The target is a PqqD family protein from a Verrucomicrobiota bacterium.

Target sequence: MTMDSIVVAGNDQVTTDLDGETIGLQMANGIYFNLNPVGTSVWKLIQEPRKVRRIYEELINEYTVQPEVCERDLLALLQQLAEAQLVIVES

Starting nanobody, numbered sequentially along its chain: QVQLQESGGGLVQAGGSLRLSCAASGSITGPDSMGWYRQAPGKQREFVAISEGGRTDYAGSVKGRFTISRDNAKNTVYLQMNSLEPEDTAVYYCNVGFRGISYWGQGTQVTVSA

Folding the sequences together gives this model.
Amino acid sequence: MTMDSIVVAGNDQVTTDLDGETIGLQMANGIYFNLNPVGTSVWKLIQEPRKVRRIYEELINEYTVQPEVCERDLLALLQQLAEAQLVIVES
Amino acid sequence: QVQLQESGGGLVQAGGSLRLSCAASGSITGPDSMGWYRQAPGKQREFVAISEGGRTDYAGSVKGRFTISRDNAKNTVYLQMNSLEPEDTAVYYCNVGFRGISYWGQGTQVTVSA
């Protein structure tokens, strides 16, 4: 996973927005998961294929966060989503 | 994928003890936090205990009776519940935080009879 990777939400979950957070159910394993407000912003952006760098730019614009912290945490989130099979990495 | 396996619930008489466990596996390789919540009938889900960053914390109603612990080699969190009271009756949920995602177990029933 790099800043030049293209990511998109997978097809094996059901999600809903509740008070600015995401509540999801992964169908294959029956596990509920929750994304906080920043993670919800990422999730909304990746409902279509999106370059990680573009996601980063939106987050920096929207939130008060140190650039290197944002990059590290965004990559960690997307990597975990991919490893959990909630996100597809297209390149 | 992510998997959470909860165990240890059941029926116990007041004053008894139970030990809950929750093993995290799959893509969860070093969770930031592991903890327990509970939901009694007709009530909102409430915090019970958490282990995060070498710290533990408890809800006031269980402090001194419940002990949370972790086995990092097994990615497993435990809740030792002593001196159980009927008010402790609830579904107990494992909660695991890793890389900005919060995961919930399916819950295990604990029933404390008078």

All structures and binding effects described here were computed, and none has been tested by experiment.

## Step 1: S27Y

The S27Y variant, edited in CDR1, was predicted to bind the target far worse. The binder's Ser27 had hydrogen-bonded to target Gln80 and rested against Glu83, both in a helix. With tyrosine, no reliable bound arrangement emerged, so the cause was unclear. The starting design remained the parent.

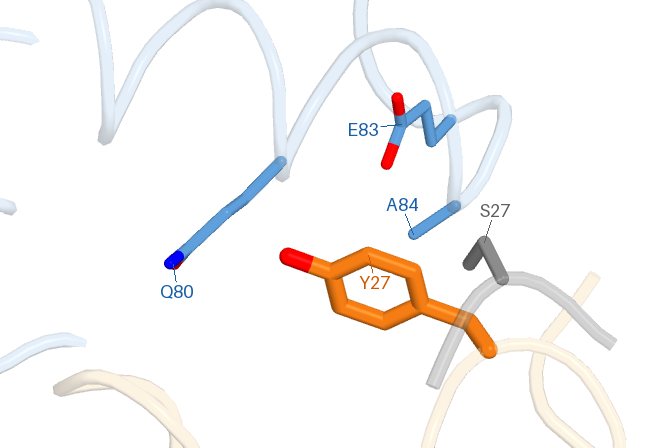
S27Y near target Gln80, Glu83 and Ala84, with the old side chain gray, the new one orange and target residues blue. Throughout, dashed lines are the polar contacts of just the one model drawn; the text goes by what most predictions agree on, which may be fewer bonds.

## Step 2: S102Y

As I read the prediction, S102Y in CDR3 was a gain for binding. Position 102 kept its backbone hydrogen bond to Asn34, on a target strand, and the new ring lay against that residue. The binder's Trp104 also gained a hydrogen bond to Asn34. Fuller coverage of the strand may have helped, and the variant became the parent.

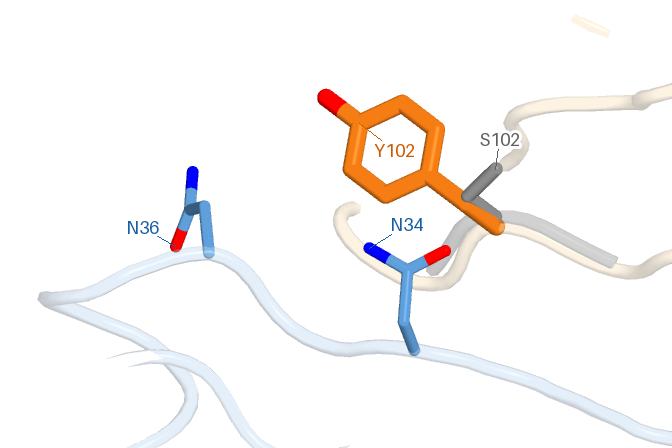
S102Y beside target Asn34 and Asn36.

## Step 3: R99Q

With R99Q in CDR3, the complex was expected to be less stable. Glutamine touched target Ala76 and Gln80 just as arginine had, so these contacts did not explain the loss. Possibly the positive charge mattered near the target's acidic residues, since Arg99 had formed a salt bridge with Glu83 in the starting design. Arginine stayed.

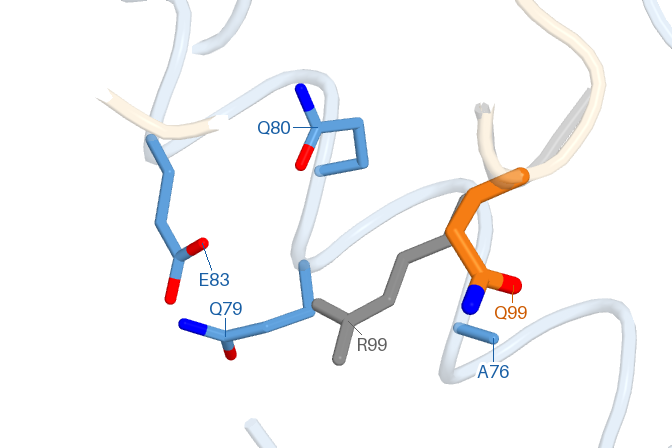
R99Q with target Ala76, Gln79, Gln80 and Glu83.

## Step 4: N95H

N95H, at the base of CDR3, was expected to weaken the complex. Asn95 had made no consistent contact with the target, and histidine only grazed target Asn34. The ring may have disturbed the loop's footing while adding almost nothing to the interface. The edit was dropped.

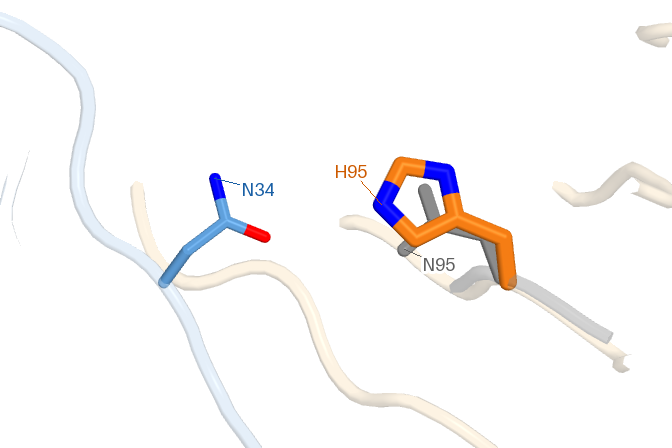
N95H near target Asn34.

## Step 5: I28T and F98T

With I28T in CDR1 and F98T in CDR3, predicted binding was far weaker than in the parent. Ile28 had brushed target Gln80 and Phe98 had leaned on it, but the variant could not be placed with confidence. Both edits gave up hydrophobic surface, though neither could be blamed separately. Neither was kept.

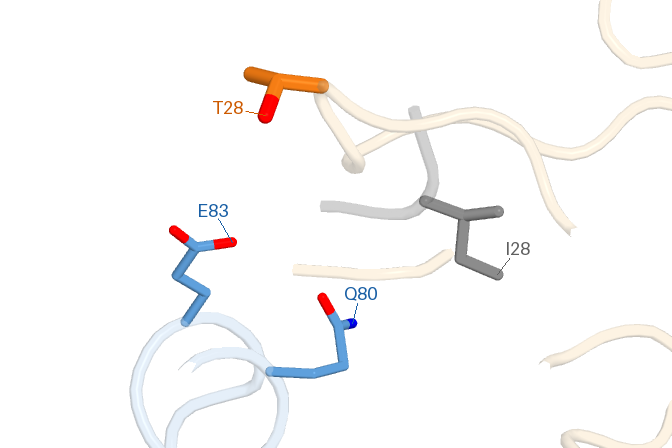
I28T near target Gln80 and Glu83, with the variant laid onto the earlier design's pose.

## Step 6: G100F and I101F

The variant carrying G100F and I101F, both in CDR3, was predicted to bind worse. Gly100 had only skimmed the target. Phe100 formed a backbone hydrogen bond with target Asn36 and touched Asn36, Val38, Asp73 and Leu77. Phe101 kept isoleucine's contacts with target Leu35, Leu77, Gln80 and Leu81 but lost Phe33.

Two adjacent rings may have been too bulky, or one may simply have been a poor fit. Despite reaching more of the target, the pair was discarded.

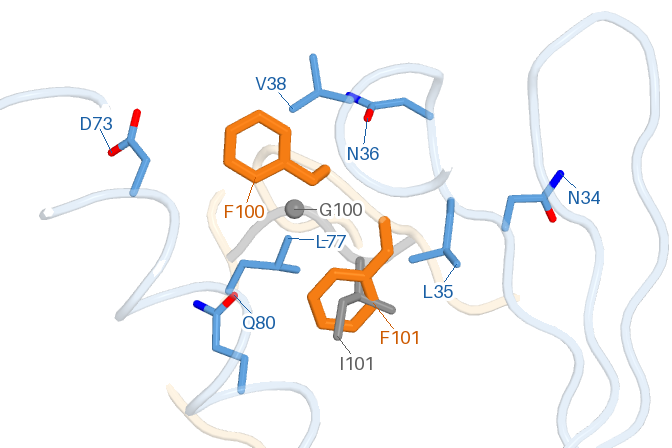
G100F and I101F among target Asn34, Leu35, Asn36, Val38, Asp73, Leu77 and Gln80.

## Step 7: F98R

I read F98R as a large predicted loss for binding. Phe98 had offered a flat, nonpolar face to target Gln80, and with arginine no dependable complex was modeled. A flexible, charged chain was probably a poor substitute for that ring. The parent was unchanged.

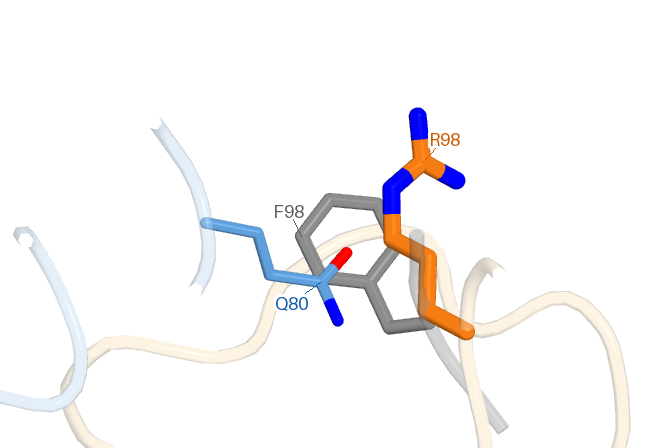
F98R beside target Gln80.

## Step 8: G100H

With G100H alone, the complex was predicted to be more stable. Like Phe100 earlier, His100 made a backbone hydrogen bond to target Asn36 and nestled against Asn36, Val38, Asp73 and Leu77. It also formed side-chain hydrogen bonds to Asn36 and Asp73. Elsewhere, the binder's Ser27 moved its hydrogen bond from target Gln80 to the backbone of Glu83, and Arg99 left Ala76 and Gln80.

This site mixed greasy and polar groups, and a compact ring with hydrogen-bonding nitrogens plausibly suited both. The variant became the parent, carrying S102Y and G100H.

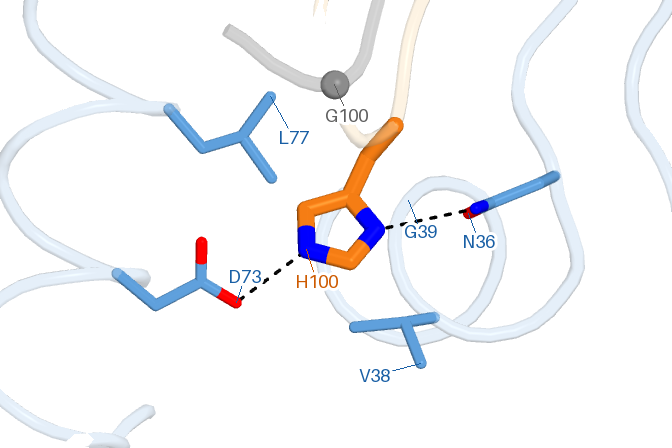
G100H among target Asn36, Val38, Gly39, Asp73 and Leu77.

## Step 9: S27Y

S27Y, now on the His100 parent, was expected to weaken the complex. Ser27 had touched target Glu83 and hydrogen-bonded to its backbone, whereas Tyr27 merely grazed Gln80. The binder's Ile28 picked up contact with Glu83, which apparently did not compensate in this setting. The edit was not kept.

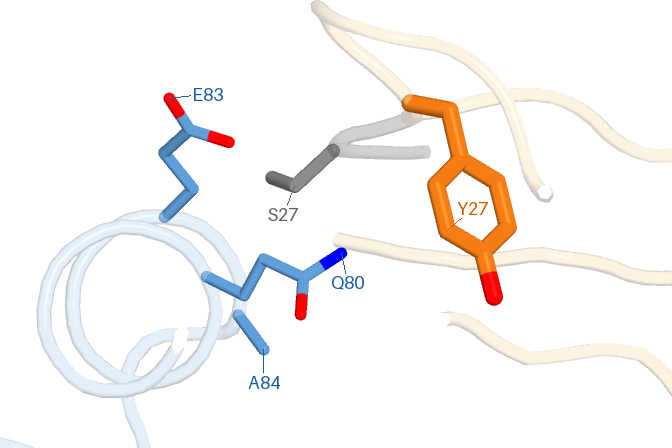
S27Y near target Gln80, Glu83 and Ala84.

## Step 10: F98Q and H100W

In the variant with F98Q and H100W, modeled binding was weaker than in the parent. Gln98 made only glancing contact with target Gln80. Trp100 kept the backbone bond to target Asn36 and extended to Gly39, Leu59 and Leu74, but lacked histidine's side-chain hydrogen bonds to Asn36 and Asp73. Losing those bonds, losing the ring at 98, or both could have outweighed the wider coverage. The parent stood.

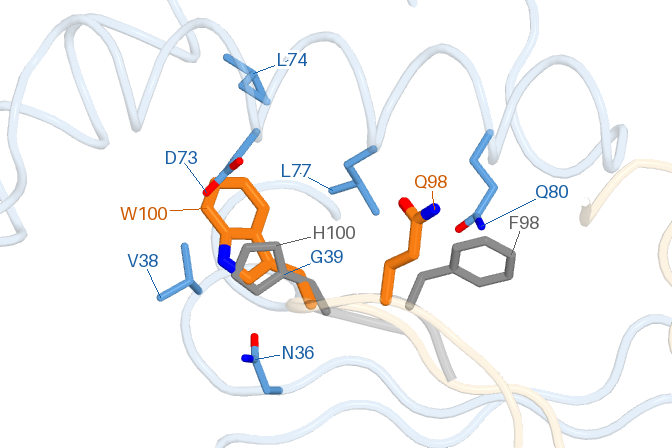
F98Q and H100W with target Asn36, Val38, Gly39, Asp73, Leu74, Leu77 and Gln80.

## Step 11: F98Y

The F98Y variant was predicted to bind far worse. Tyrosine still lay against target Gln80, but the binder's Arg99 lost a backbone hydrogen bond to target Asn36, and Val2 lost contact with Ala84. The added hydroxyl may have displaced CDR3, although these changes hardly explained so large a drop. Phe98 was retained.

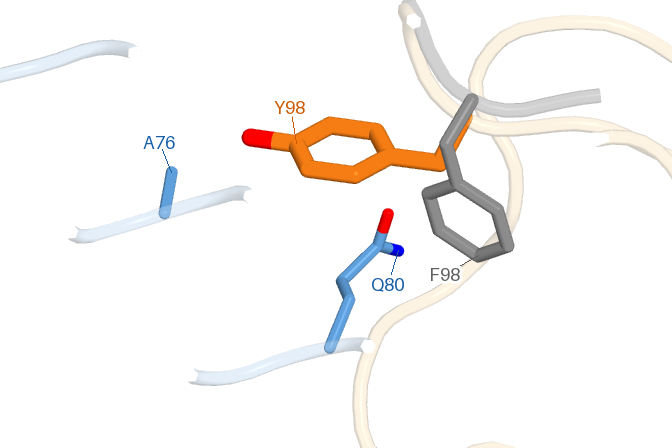
F98Y beside target Ala76 and Gln80.

## Step 12: H100N

To my eye, H100N was a large loss for predicted binding. His100 had bonded to target Asn36 and Asp73 while covering Val38 and Leu77, and asparagine yielded no trustworthy placement. Since asparagine can also hydrogen-bond, polarity alone seemed insufficient, and histidine's shape and reach probably counted too. Histidine stayed.

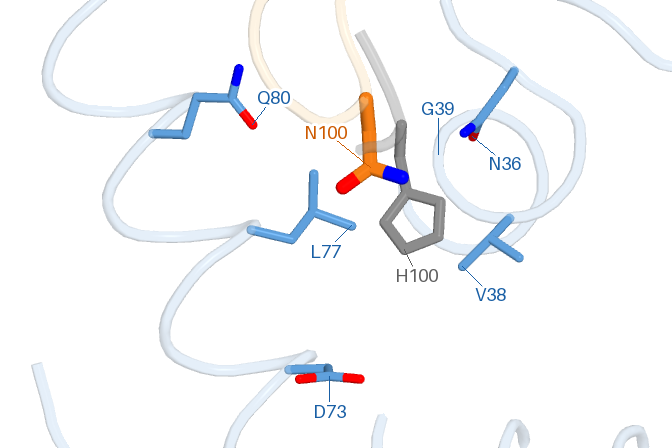
H100N among target Asn36, Val38, Gly39, Asp73, Leu77 and Gln80.

## Step 13: H100N and Y102P

Given H100N and Y102P together, the complex was expected to be far less stable. Again no reliable arrangement was found. Tyr102 had paired with the backbone of target Asn34, and proline lacks the amide hydrogen often needed for such pairing. However, H100N alone had already caused a large predicted loss, so proline's share was unknown. Both were dropped.

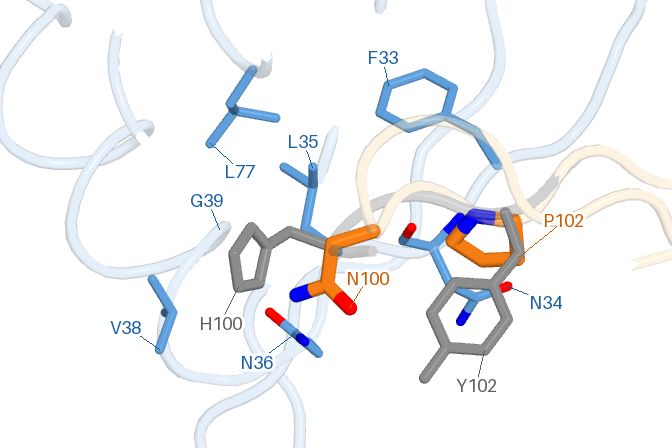
H100N and Y102P near target Phe33, Asn34, Leu35, Asn36, Val38, Gly39 and Leu77, with the variant laid onto the earlier design's pose.

## Step 14: S27Y and Y102S

S27Y combined with Y102S was expected to strengthen the complex. Tyr27 gave up serine's hold on target Glu83 and only brushed Gln80. Ser102 kept the backbone bond to target Asn34, but the ring's contact and the hydrogen bond from the binder's Trp104 to Asn34 disappeared.

The contacts did not explain this gain. S27Y alone had been unfavorable on the same parent, and Y102S reversed an earlier improvement, which suggested that these edits depended on their context. The variant became the parent.

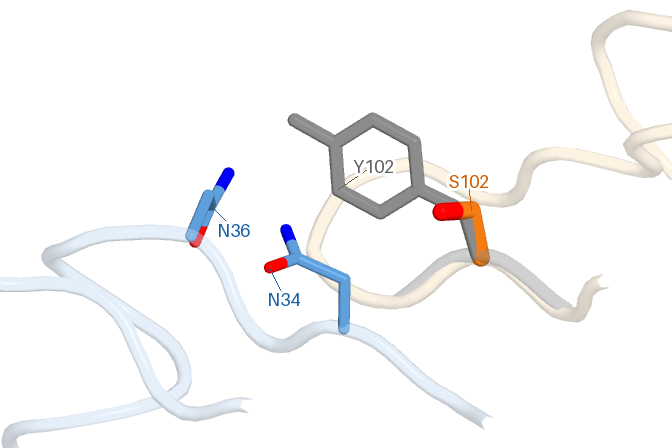
Y102S beside target Asn34 and Asn36.

## Step 15: Y103I

With Y103I in CDR3, computed binding was weaker than in the parent. Tyr103 had rested on target Ile31 and Phe33 while hydrogen-bonding to Gln80, linking strand and helix. Isoleucine only skimmed target Ile31, Tyr32, Phe33 and Ala84, and the binder's Leu4 lost contact with Ile31. The shorter, nonpolar side chain apparently could not bridge the gap, and tyrosine was kept.

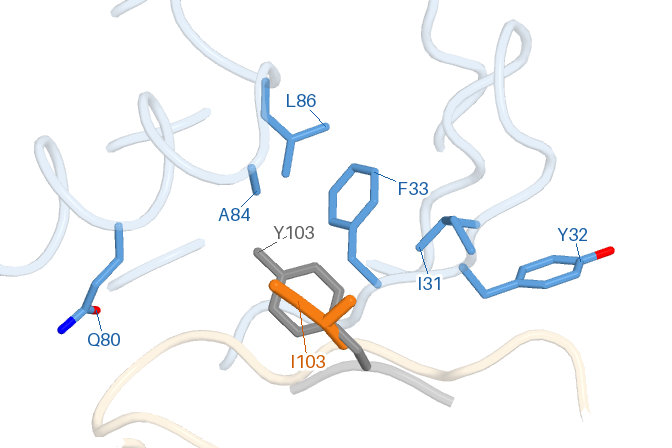
Y103I among target Ile31, Tyr32, Phe33, Gln80, Ala84 and Leu86.

## Step 16: I28V

The I28V variant was predicted to bind about as well as the parent. Valine preserved the contact with target Glu83 and added a hydrogen bond through its backbone, while the binder's Leu4 lost contact with target Ile31. These small changes may have offset each other, and the parent was retained.

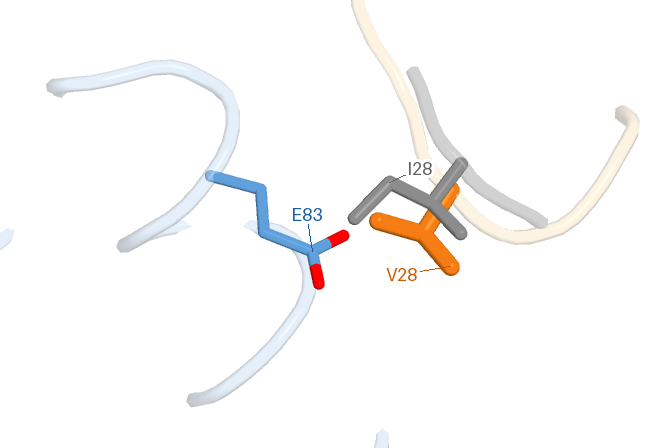
I28V beside target Glu83.

## What the target wants

The best design came from step 14. It differed from the start by S27Y and G100H and was predicted to bind far better, with a confidently modeled interface.

Final sequence: QVQLQESGGGLVQAGGSLRLSCAASGYITGPDSMGWYRQAPGKQREFVAISEGGRTDYAGSVKGRFTISRDNAKNTVYLQMNSLEPEDTAVYYCNVGFRHISYWGQGTQVTVSA

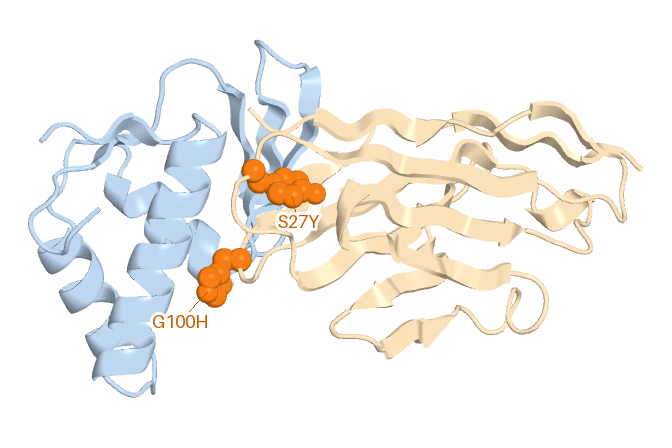
The final complex, with the target pale blue, the binder pale orange and side chains differing from the start as orange spheres.

The predictions favored a CDR3 that ran along the target's strand and adjoining loop, with backbone hydrogen bonds from binder Trp104 to Tyr32, Ser102 to Asn34, and Arg99 and His100 to Asn36. At the binder's N-terminus, Val2 and Leu4 added contact with target Ile31.

The favored side chains were a plain phenyl ring at 98 against target Gln80, arginine at 99 for a salt bridge with Asp73, and histidine at 100 to combine packing with hydrogen bonds. Tyrosine at 103 tied the target's strand to its helix. Ile101 covered target Phe33 and Leu35, though it was never varied alone. Position 28 accepted isoleucine or valine, while the choice between serine and tyrosine at 27 and 102 depended on the rest of the design.

The predictions argued against replacing Phe98, even with tyrosine, and against His95, Gln99, Asn100 and Ile103. Larger rings at 100, tried only alongside other edits, covered much of the site without improving predicted binding.